The target is a DUF3791 domain-containing protein from Bacteroidales.

Target sequence: MDKYQTDTYKKIHFAVMAIEASARKAHLSGKEMHDRLKRQDLIHKRLFRYYEQLHTQSLEWVTDDTIETLHNWEQEEKESKVC

Starting antibody Fv, numbered sequentially along each chain: VH: QVQLVQSGAEVKKPGSSVKVSCKASGYYFTPGAISWVRQAPGQGLEYLGIIHANKGYINYNEKFKGRVTITADKSTSTAYMELSSLRSEDTAVYYCARAMEYDLGRSWSIDVWGQGTMVTVSS VL: DVVMTQSPLSLPVTLGQPASISCRSSQSLVSDDGDILLYWFQQRPGQSPRRLIYKGSKRSSGVPDRFSGSGSGTDFTLKISRVEAEDVGVYYCMQSIELPLTFGQGTKLEIK

Predicted structure:
């Protein structure tokens, strides 16, 4: 089994778990949560980029971090349209 | 509506301690990351430290090392700053402010400020 | 620590005229993602600071478009195109590239 393929699978599985837990806590469908995270590129820029740091945290910790980050980046996106 | 509401003004004697509270509301995951900044009368702004209780992160300005203790209580959405061994030059308005993280564990900013707490240290 | 230097420290301005405030940092404020981690705050007399400009040039919600921020690297400018009476106060720049967060000395804007 290729180590690269195994590592990629672990990151994808982690992201799926984080997205679904975040959707449940935010009272959104999995699709709605995924679409919002994708629009902010948060899956790649945070869940994958910091996988080594994040996957050792509890799912509750990661869920809270994901929702907080999504809210912050969406708020900044709205404000950035002023100029 | 994001709000940070601080405890009331205090008058203290030199050598004592003061603890200022900051209650956060109006955003997800309160209190989140809270920074503390002070302003002596007629002076500029000076960073004291940042806490993010949910992430177990805390940073202090080394200038205040050993005198400043910053804590948070998630159940009440309240952050606290305690300054010990007070001197007359610690007379200032103490602000809390919401801090925002850009990179994991680094690159912080401040966006919303509390109303400030006047701490007067006099003999 | 990153040193932030503002000029001028005192800025008397005639109503309706432009104003310009300079801020210089001791090191680059450009993040890994290319963001400019420089902020401007306004403190009106007797009030808490409020954020005007974030990430070098982006206006916070509710800030009039007569306020603009520019600059990159180590040199930054806050401009007010037409000063109004309610613009009186002290203006601070701040860097967030590293801790401790550091502020410029402040620029006191007054109507002459």
């Amino acid at each position: 089994m290729d180590k690269y393929q195994t590592d990629t699978y672990k990151k994808i599985h982690f992201a799926v778990m984080a997205i679904e837990a975040s959707a449940r806590k935010a009272h959104l469908s999995g699709k709605e949560m995924h679409d919002r995270l994708k629009r902010q590129d948060l899956i790649h820029k945070r869940l994958f980029r910091y996988y080594e740091q994040l996957h050792t945290q509890s799912l509750e910790w990661v869920t809270d971090d994901t929702i907080e980050t999504l809210h912050n980046w969406e708020q900044e996106e709205k404000e950035s349209k002023v100029c | 509506q994001v709000q940070l509401v601080q405890s009331g003004a205090e008058v203290k004697k030199p050598g004592s301690s003061v603890k200022v509270s900051c209650k956060a509301s109006g955003y997800y995951f309160t209190p989140g990351a809270i920074s503390w900044v002070r302003q002596a009368p007629g002076q500029g702004l000076e960073y004291l430290g940042i806490i993010h209780a949910n992430k177990g992160y805390i940073n202090y300005n080394e200038k205040f090392k050993g005198r400043v203790t910053i804590t948070a209580d998630k159940s009440t959405s309240t952050a606290y700053m305690e300054l010990s061994s007070l001197r007359s030059e610690d007379t200032a308005v103490y602000y809390c402010a919401r801090a925002m993280e850009y990179d994991l564990g680094r690159s912080w900013s401040i966006d919303v400020w509390g109303q400030g707490t006047m701490v007067t240290v006099s003999s | 620590d990153v040193v932030m230097t503002q000029s001028p420290l005192s800025l008397p301005v005639t109503l309706g005229q432009p104003a310009s405030i300079s801020c210089r940092s001791s090191q680059s404020l450009v993040s890994d993602d290319g963001d400019i981690l420089l902020y401007w705050f306004q403190q009106r007399p007797g009030q808490s600071p409020r954020r005007l400009i974030y990430k070098g040039s982006k206006r916070s919600s509710g800030v009039p478009d007569r306020f603009s921020g520019s600059g990159s690297g180590t040199d930054f400018t806050l401009k007010i195109s037409r000063v109004e009476a309610e613009d009186v106060g002290v203006y601070y720049c701040m860097q967030s590239i590293e801790l401790p967060l550091t502020f410029g000395q402040g620029t006191k804007l007054e109507i002459k």

All structures and binding effects described here are computed, not measured.

Mutant 1 combines heavy-chain Y28K, R98T and D103M. Originally, Y28 rests against target I67, R98 grazes target Q75, and D103 grazes target R46 and Y50. Bearing these changes, the binder is predicted to bind about as strongly as before, so the starting design remains the incumbent. K28 and T98 make no lasting contact, and M103 only brushes target Y50, suggesting that the replaced side chains contribute little here.

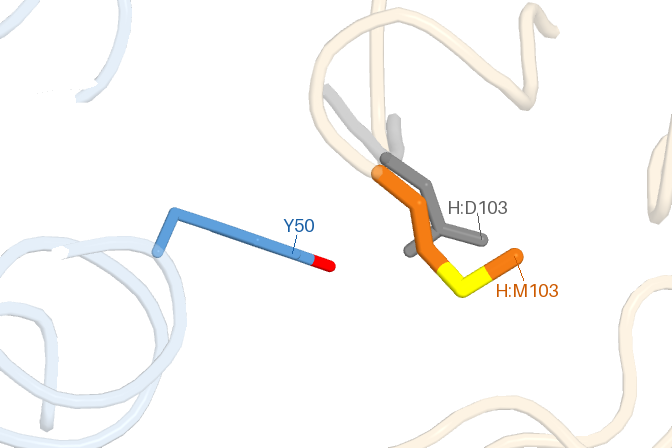
Heavy-chain D103M is shown beside target Y50, with the old side chain gray, the new one orange and the target blue. The close-ups each come from a single predicted structure, whose polar contacts are dashed; some don't hold up in repeat predictions, and the text doesn't count them.

Mutant 2 carries heavy-chain F29S, L104Y and R106K. In the incumbent, F29 lies against target D64 and E68, L104 meets target Y50, Q53, L54 and W61, and R106 has no stable partner. The predicted outcome is essentially no change in affinity, and the incumbent stays. Y104 keeps the leucine's partners, while S29 and K106 engage nothing consistently. The largely hydrophobic patch around heavy-chain position 104 apparently accepts a ring.

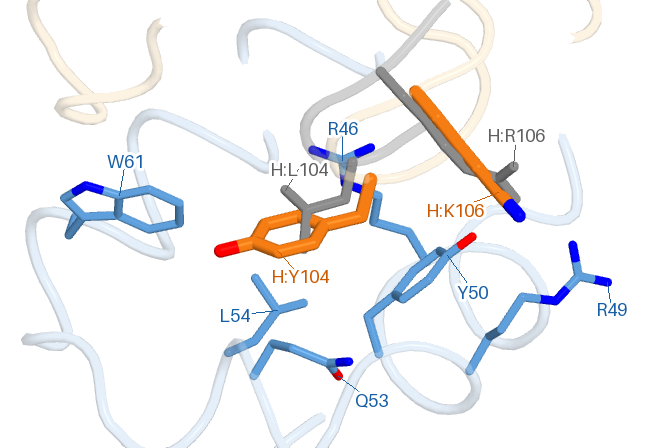
Heavy-chain L104Y and R106K are shown with target Y50, Q53, L54 and W61.

Mutant 3 makes the light-chain change K55R in CDR-L2, where lysine just reaches target E76. Evaluated for its effect on modelled binding, the change is neutral and is not kept. Arginine forms a salt bridge with target E76, but heavy-chain Y102 loses its packing against that residue, so the effects may cancel.

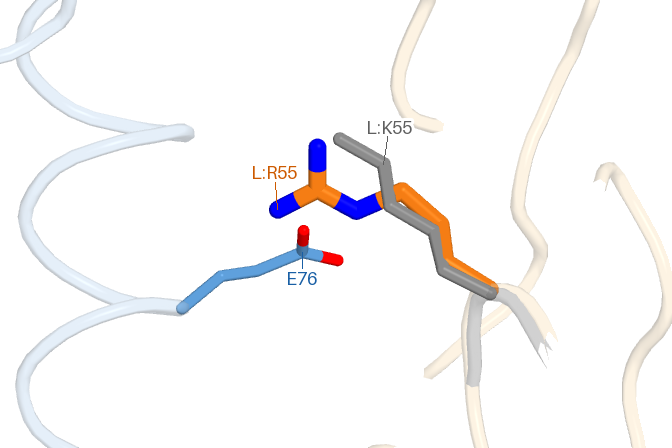
Light-chain K55R is shown with target E76, with the old binder laid onto the new pose.

Mutant 4 introduces heavy-chain G32Y at a CDR-H1 glycine that skims target E68. In terms of predicted binding, it is inferior to the incumbent. The tyrosine lies against target N72, and heavy-chain P31 now meets target E68. These added contacts do not explain the loss, though the loop may need glycine's small size or flexibility.

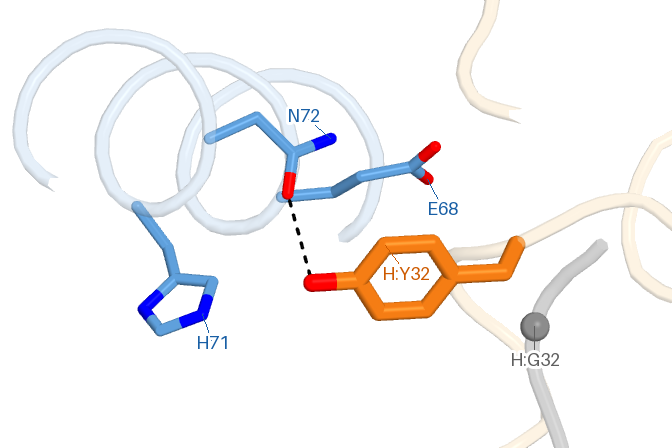
Heavy-chain G32Y is shown with target E68, H71 and N72.

Mutant 5 carries heavy-chain R98Y at the base of CDR-H3, where arginine grazes target Q75. Checked in silico, it looks like a downgrade and is set aside. The tyrosine touches and hydrogen-bonds to target N72, while heavy-chain D103 and light-chain D32 gain salt bridges to target R49. Again, extra contacts accompany a poorer result and leave its cause unclear.

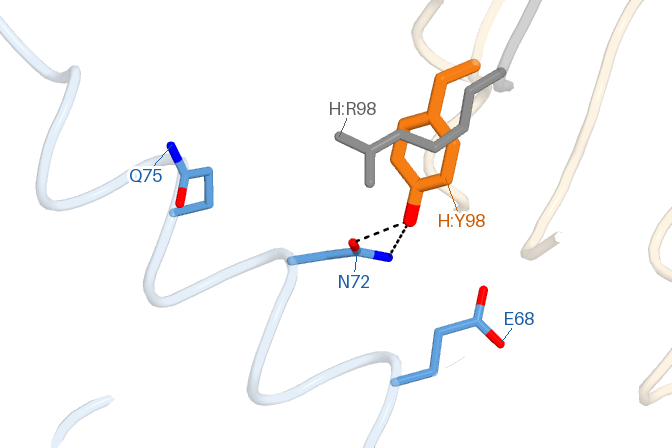
Heavy-chain R98Y is shown with target E68, N72 and Q75.

Mutant 6, heavy-chain H52K, replaces a CDR-H2 histidine that hydrogen-bonds to target E68. Here the change lowers predicted binding and is dropped. The binder cannot be placed reliably, so its new contacts are unknown. Although lysine complements glutamate in charge, the site may depend on histidine's shape and hydrogen-bond geometry.

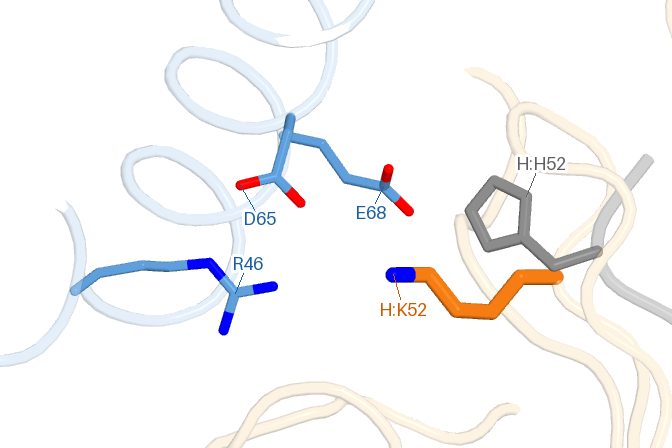
Heavy-chain H52K is shown with target R46, D65 and E68.

Mutant 7 combines heavy-chain F29Y, H52N and R98T. Beforehand, F29 contacts target D64 and E68, H52 hydrogen-bonds to that same E68, and R98 brushes target Q75. With these substitutions, the binder is expected to bind less strongly, and the incumbent stands. The complex is again too uncertain to assign contacts. Loss of the histidine is a plausible cause given mutant 6, but it is not isolated here.

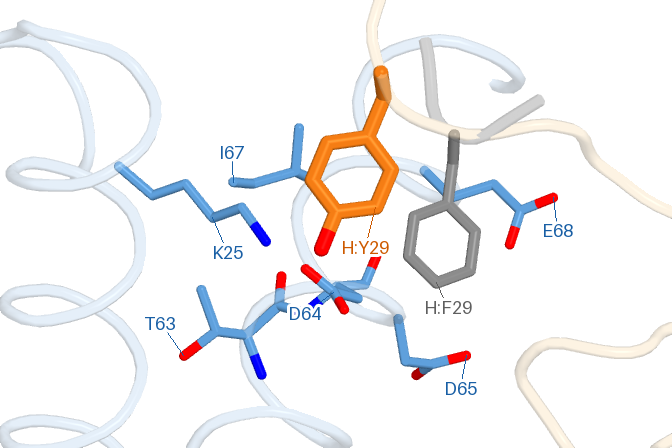
Heavy-chain F29Y is shown near target K25, D64, I67 and E68, with the mutant laid onto the earlier design's pose.

Mutant 8 makes the heavy-chain change Y102F in CDR-H3, where tyrosine touches and hydrogen-bonds to target E76. The predicted outcome is a large gain of affinity, and this mutant becomes the incumbent. F102 nestles against target N72, W73 and E76, with a backbone hydrogen bond to W73. Heavy-chain T30 also gains a hydrogen bond to target E68, and heavy-chain K55 a backbone hydrogen bond to target W61. Removing the hydroxyl probably lets the ring settle against the helix without having to satisfy a polar group.

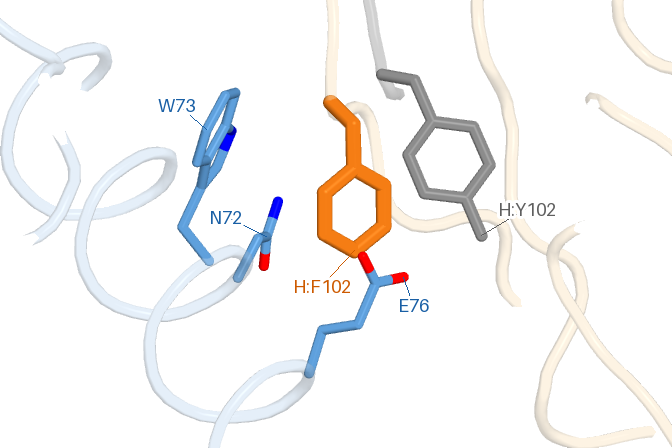
Heavy-chain Y102F is shown with target N72, W73 and E76.

Mutant 9 adds heavy-chain D103Q and G105F and light-chain D32E. In the new incumbent, D103 touches and hydrogen-bonds to target Y50, while the other two lack stable contacts. The computed effect on binding is favorable, and all three changes are carried forward. Heavy-chain Q103 only skims target R46, R49 and Y50, but F105 lies against target W61. Light-chain E32 makes a salt bridge with target R49 and a hydrogen bond to target Y50. Aromatic packing and the longer acid's reach may both help, though their contributions cannot be separated.

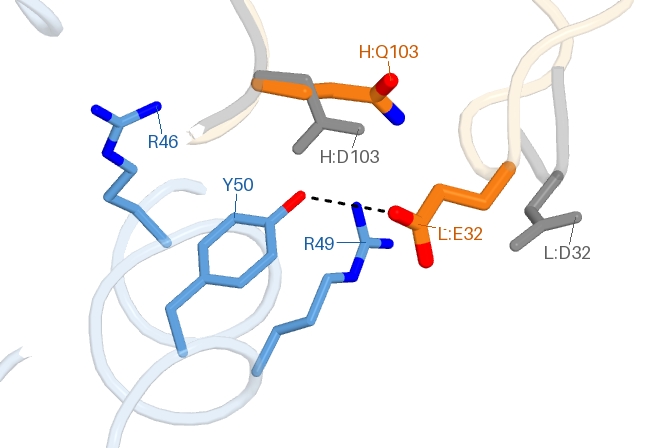
Heavy-chain D103Q and light-chain D32E are shown with target R46, R49 and Y50.

Mutant 10 carries heavy-chain M100L and F102R with light-chain S31N. Beforehand, M100 contacts target N72, F102 sits against target N72, W73 and E76, and S31 has no steady partner. For binding the target, the combination is predicted to be inferior to the incumbent. R102 forms a salt bridge with target E76 but lacks the ring's packing, L100 merely grazes target N72, and N31 stays unengaged. Charge pairing seems a poor substitute for the ring, although the other changes may contribute.

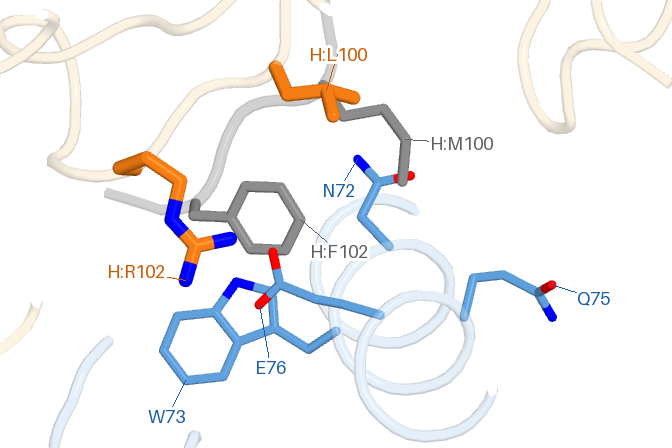
Heavy-chain F102R and M100L are shown with target N72, W73, Q75 and E76.

Mutant 11 combines heavy-chain K55W, F102K and D111Q. In the incumbent, K55 contacts target W61 and forms a salt bridge with target D65, near the like-charged target R46. F102 occupies its site at target W73, and D111 has no lasting contact. In silico, this looks like a major downgrade, and it is discarded. The pose shifts: W55 touches target W61 and D65 without the salt bridge, K102 pairs only with target E76, and Q111 brushes target N72. Losing both the phenyl ring and the original lysine's polar bonds may explain the size of the drop.

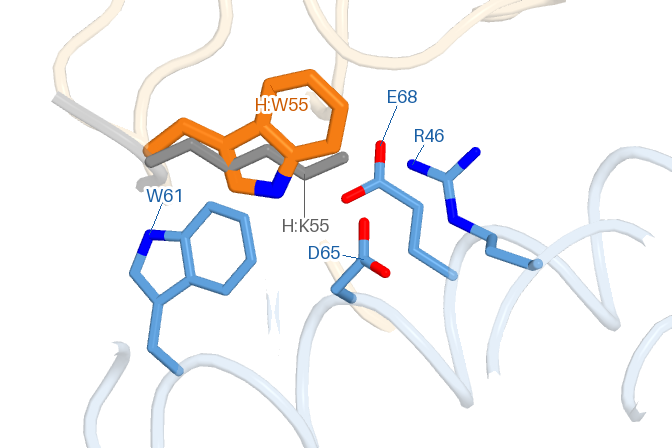
Heavy-chain K55W is shown with target R46, W61, D65 and E68.

Mutant 12 pairs heavy-chain E101L with light-chain D33S. E101 makes a salt bridge to target R46 and a backbone hydrogen bond to target N72, while lying near the target acids D65 and E68. D33 touches target K45 and pairs with target R49. Here the changes sharply lower predicted binding and are not retained. L101 and S33 scarcely reach the respective arginines, and heavy-chain F102 loses part of its hold on the helix. Together, the salt bridges probably outweigh any repulsion relieved.

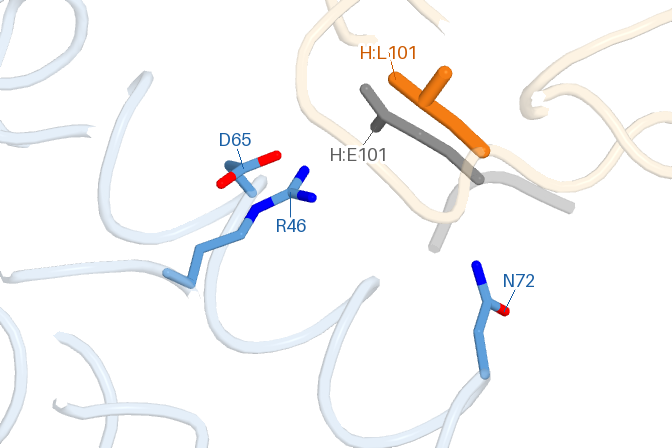
Heavy-chain E101L is shown with target R46, D65 and N72.

Mutant 13 is heavy-chain F29L, at a CDR-H1 ring that now contacts target K25, D64, I67 and E68. Bearing leucine, the binder has about the same predicted strength, and the incumbent stays. L29 keeps none of those contacts steadily, which suggests that the ring's packing on this mostly charged surface is worth little.

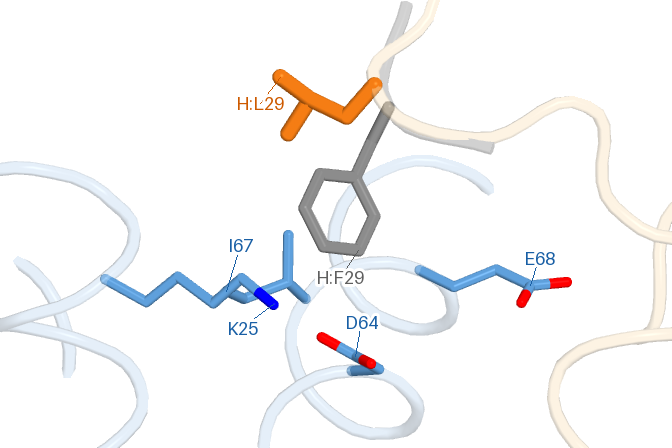
Heavy-chain F29L is shown with target K25, D64, I67 and E68.

Mutant 14 pairs heavy-chain F29R with light-chain S31N. F29 again starts against target K25, D64, I67 and E68, and S31 has no stable partner. The predicted outcome is a gain of affinity, making this the incumbent. R29 touches only target I67, N31 makes no lasting contact, and light-chain E32 loses its hydrogen bond to target Y50. The contacts do not explain the gain, and neither change can be credited alone.

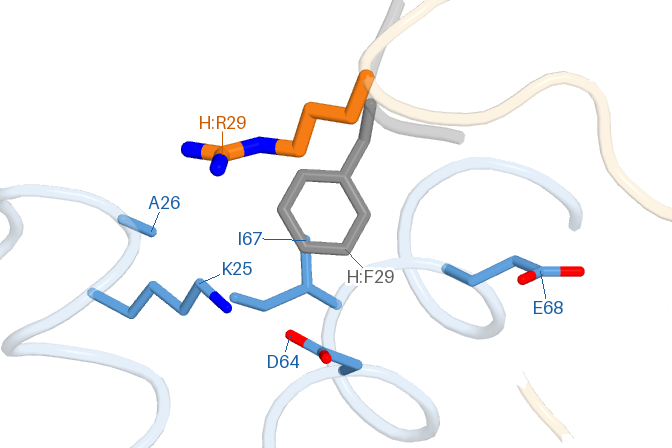
Heavy-chain F29R is shown with target K25, A26, D64, I67 and E68.

Mutant 15, heavy-chain R29A, shortens the side chain resting on target I67. Evaluated computationally, its effect on binding is neutral, and arginine is retained. Alanine has no steady contact, so the preceding gain probably does not require arginine's charge or reach.

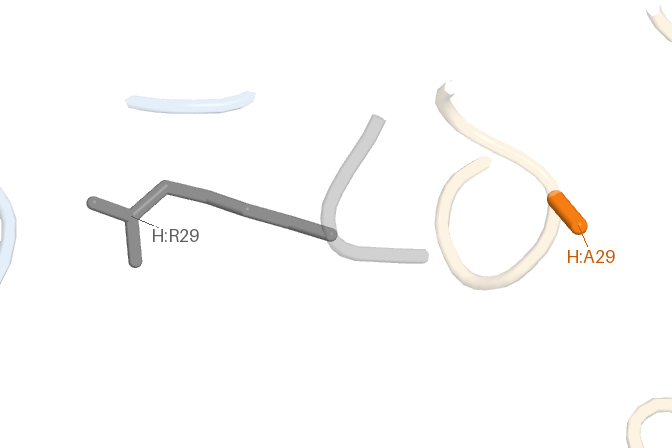
Heavy-chain R29A is shown with the old binder laid onto the new pose and no target residue close enough to draw.

Mutant 16 combines heavy-chain G32F, F102P and L104F. Beforehand, G32 skims target E68, F102 sits against target N72, W73 and E76, and L104 meets target R46, Y50, Q53 and L54. In terms of predicted binding, this mutant is far inferior to the incumbent. F32 still only skims target E68, F104 contacts target Y50, Q53, L54 and W61, and P102 hardly reaches target W73. Proline removes the aromatic ring and constrains the backbone, making it a likely cause, though bulk at heavy-chain position 32 may also cost.

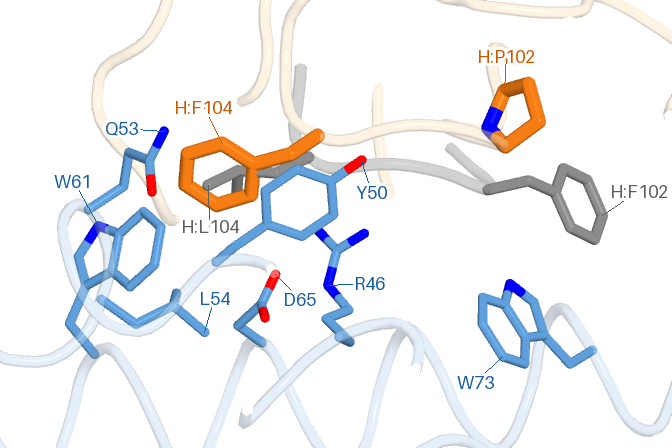
Heavy-chain L104F and F102P are shown with target residues including Y50, Q53, L54, W61 and W73.

The best design overall is mutant 14, which has a confidently modelled interface and is predicted to bind far better than the start. It carries heavy-chain F29R, Y102F, D103Q and G105F, and light-chain S31N and D32E.

Final sequence: VH: QVQLVQSGAEVKKPGSSVKVSCKASGYYRTPGAISWVRQAPGQGLEYLGIIHANKGYINYNEKFKGRVTITADKSTSTAYMELSSLRSEDTAVYYCARAMEFQLFRSWSIDVWGQGTMVTVSS VL: DVVMTQSPLSLPVTLGQPASISCRSSQSLVNEDGDILLYWFQQRPGQSPRRLIYKGSKRSSGVPDRFSGSGSGTDFTLKISRVEAEDVGVYYCMQSIELPLTFGQGTKLEIK

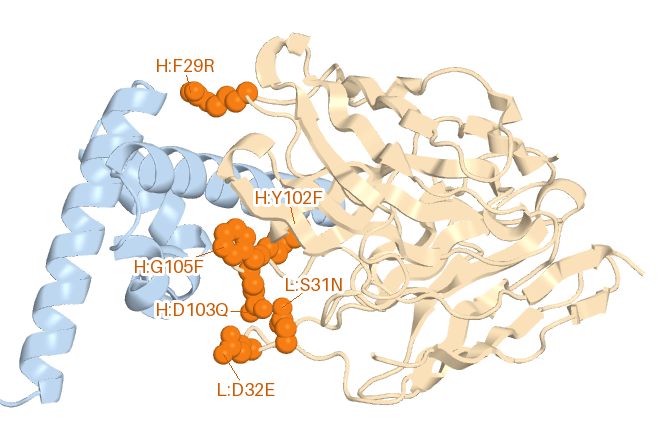
The final complex is shown with the target pale blue, the binder pale orange and the side chains that differ from the start as orange spheres.

The predictions most clearly favor phenylalanine at heavy-chain position 102, against target N72, W73 and E76. They also favor designs with acids facing the target's arginines: heavy-chain E101 at R46, and light-chain E32 and D33 at R49. In CDR-H2, the preferred designs keep heavy-chain H52 on target E68 and heavy-chain K55 on target D65. Hydrophobic heavy-chain residues 104 and 105 cover target Y50, L54 and W61, while light-chain R51 and K55 pair with target E79 and E76. Much of this rests on grouped changes or contacts alone. Heavy-chain position 29 tolerates varied side chains.

The predictions disfavor tyrosine at heavy-chain positions 98 and 102, and designs with a basic residue or proline at 102, an aromatic ring at heavy-chain 32, a replacement for heavy-chain H52, or the joint loss of heavy-chain E101 and light-chain D33. An added salt bridge or hydrogen bond does not by itself signal better predicted binding.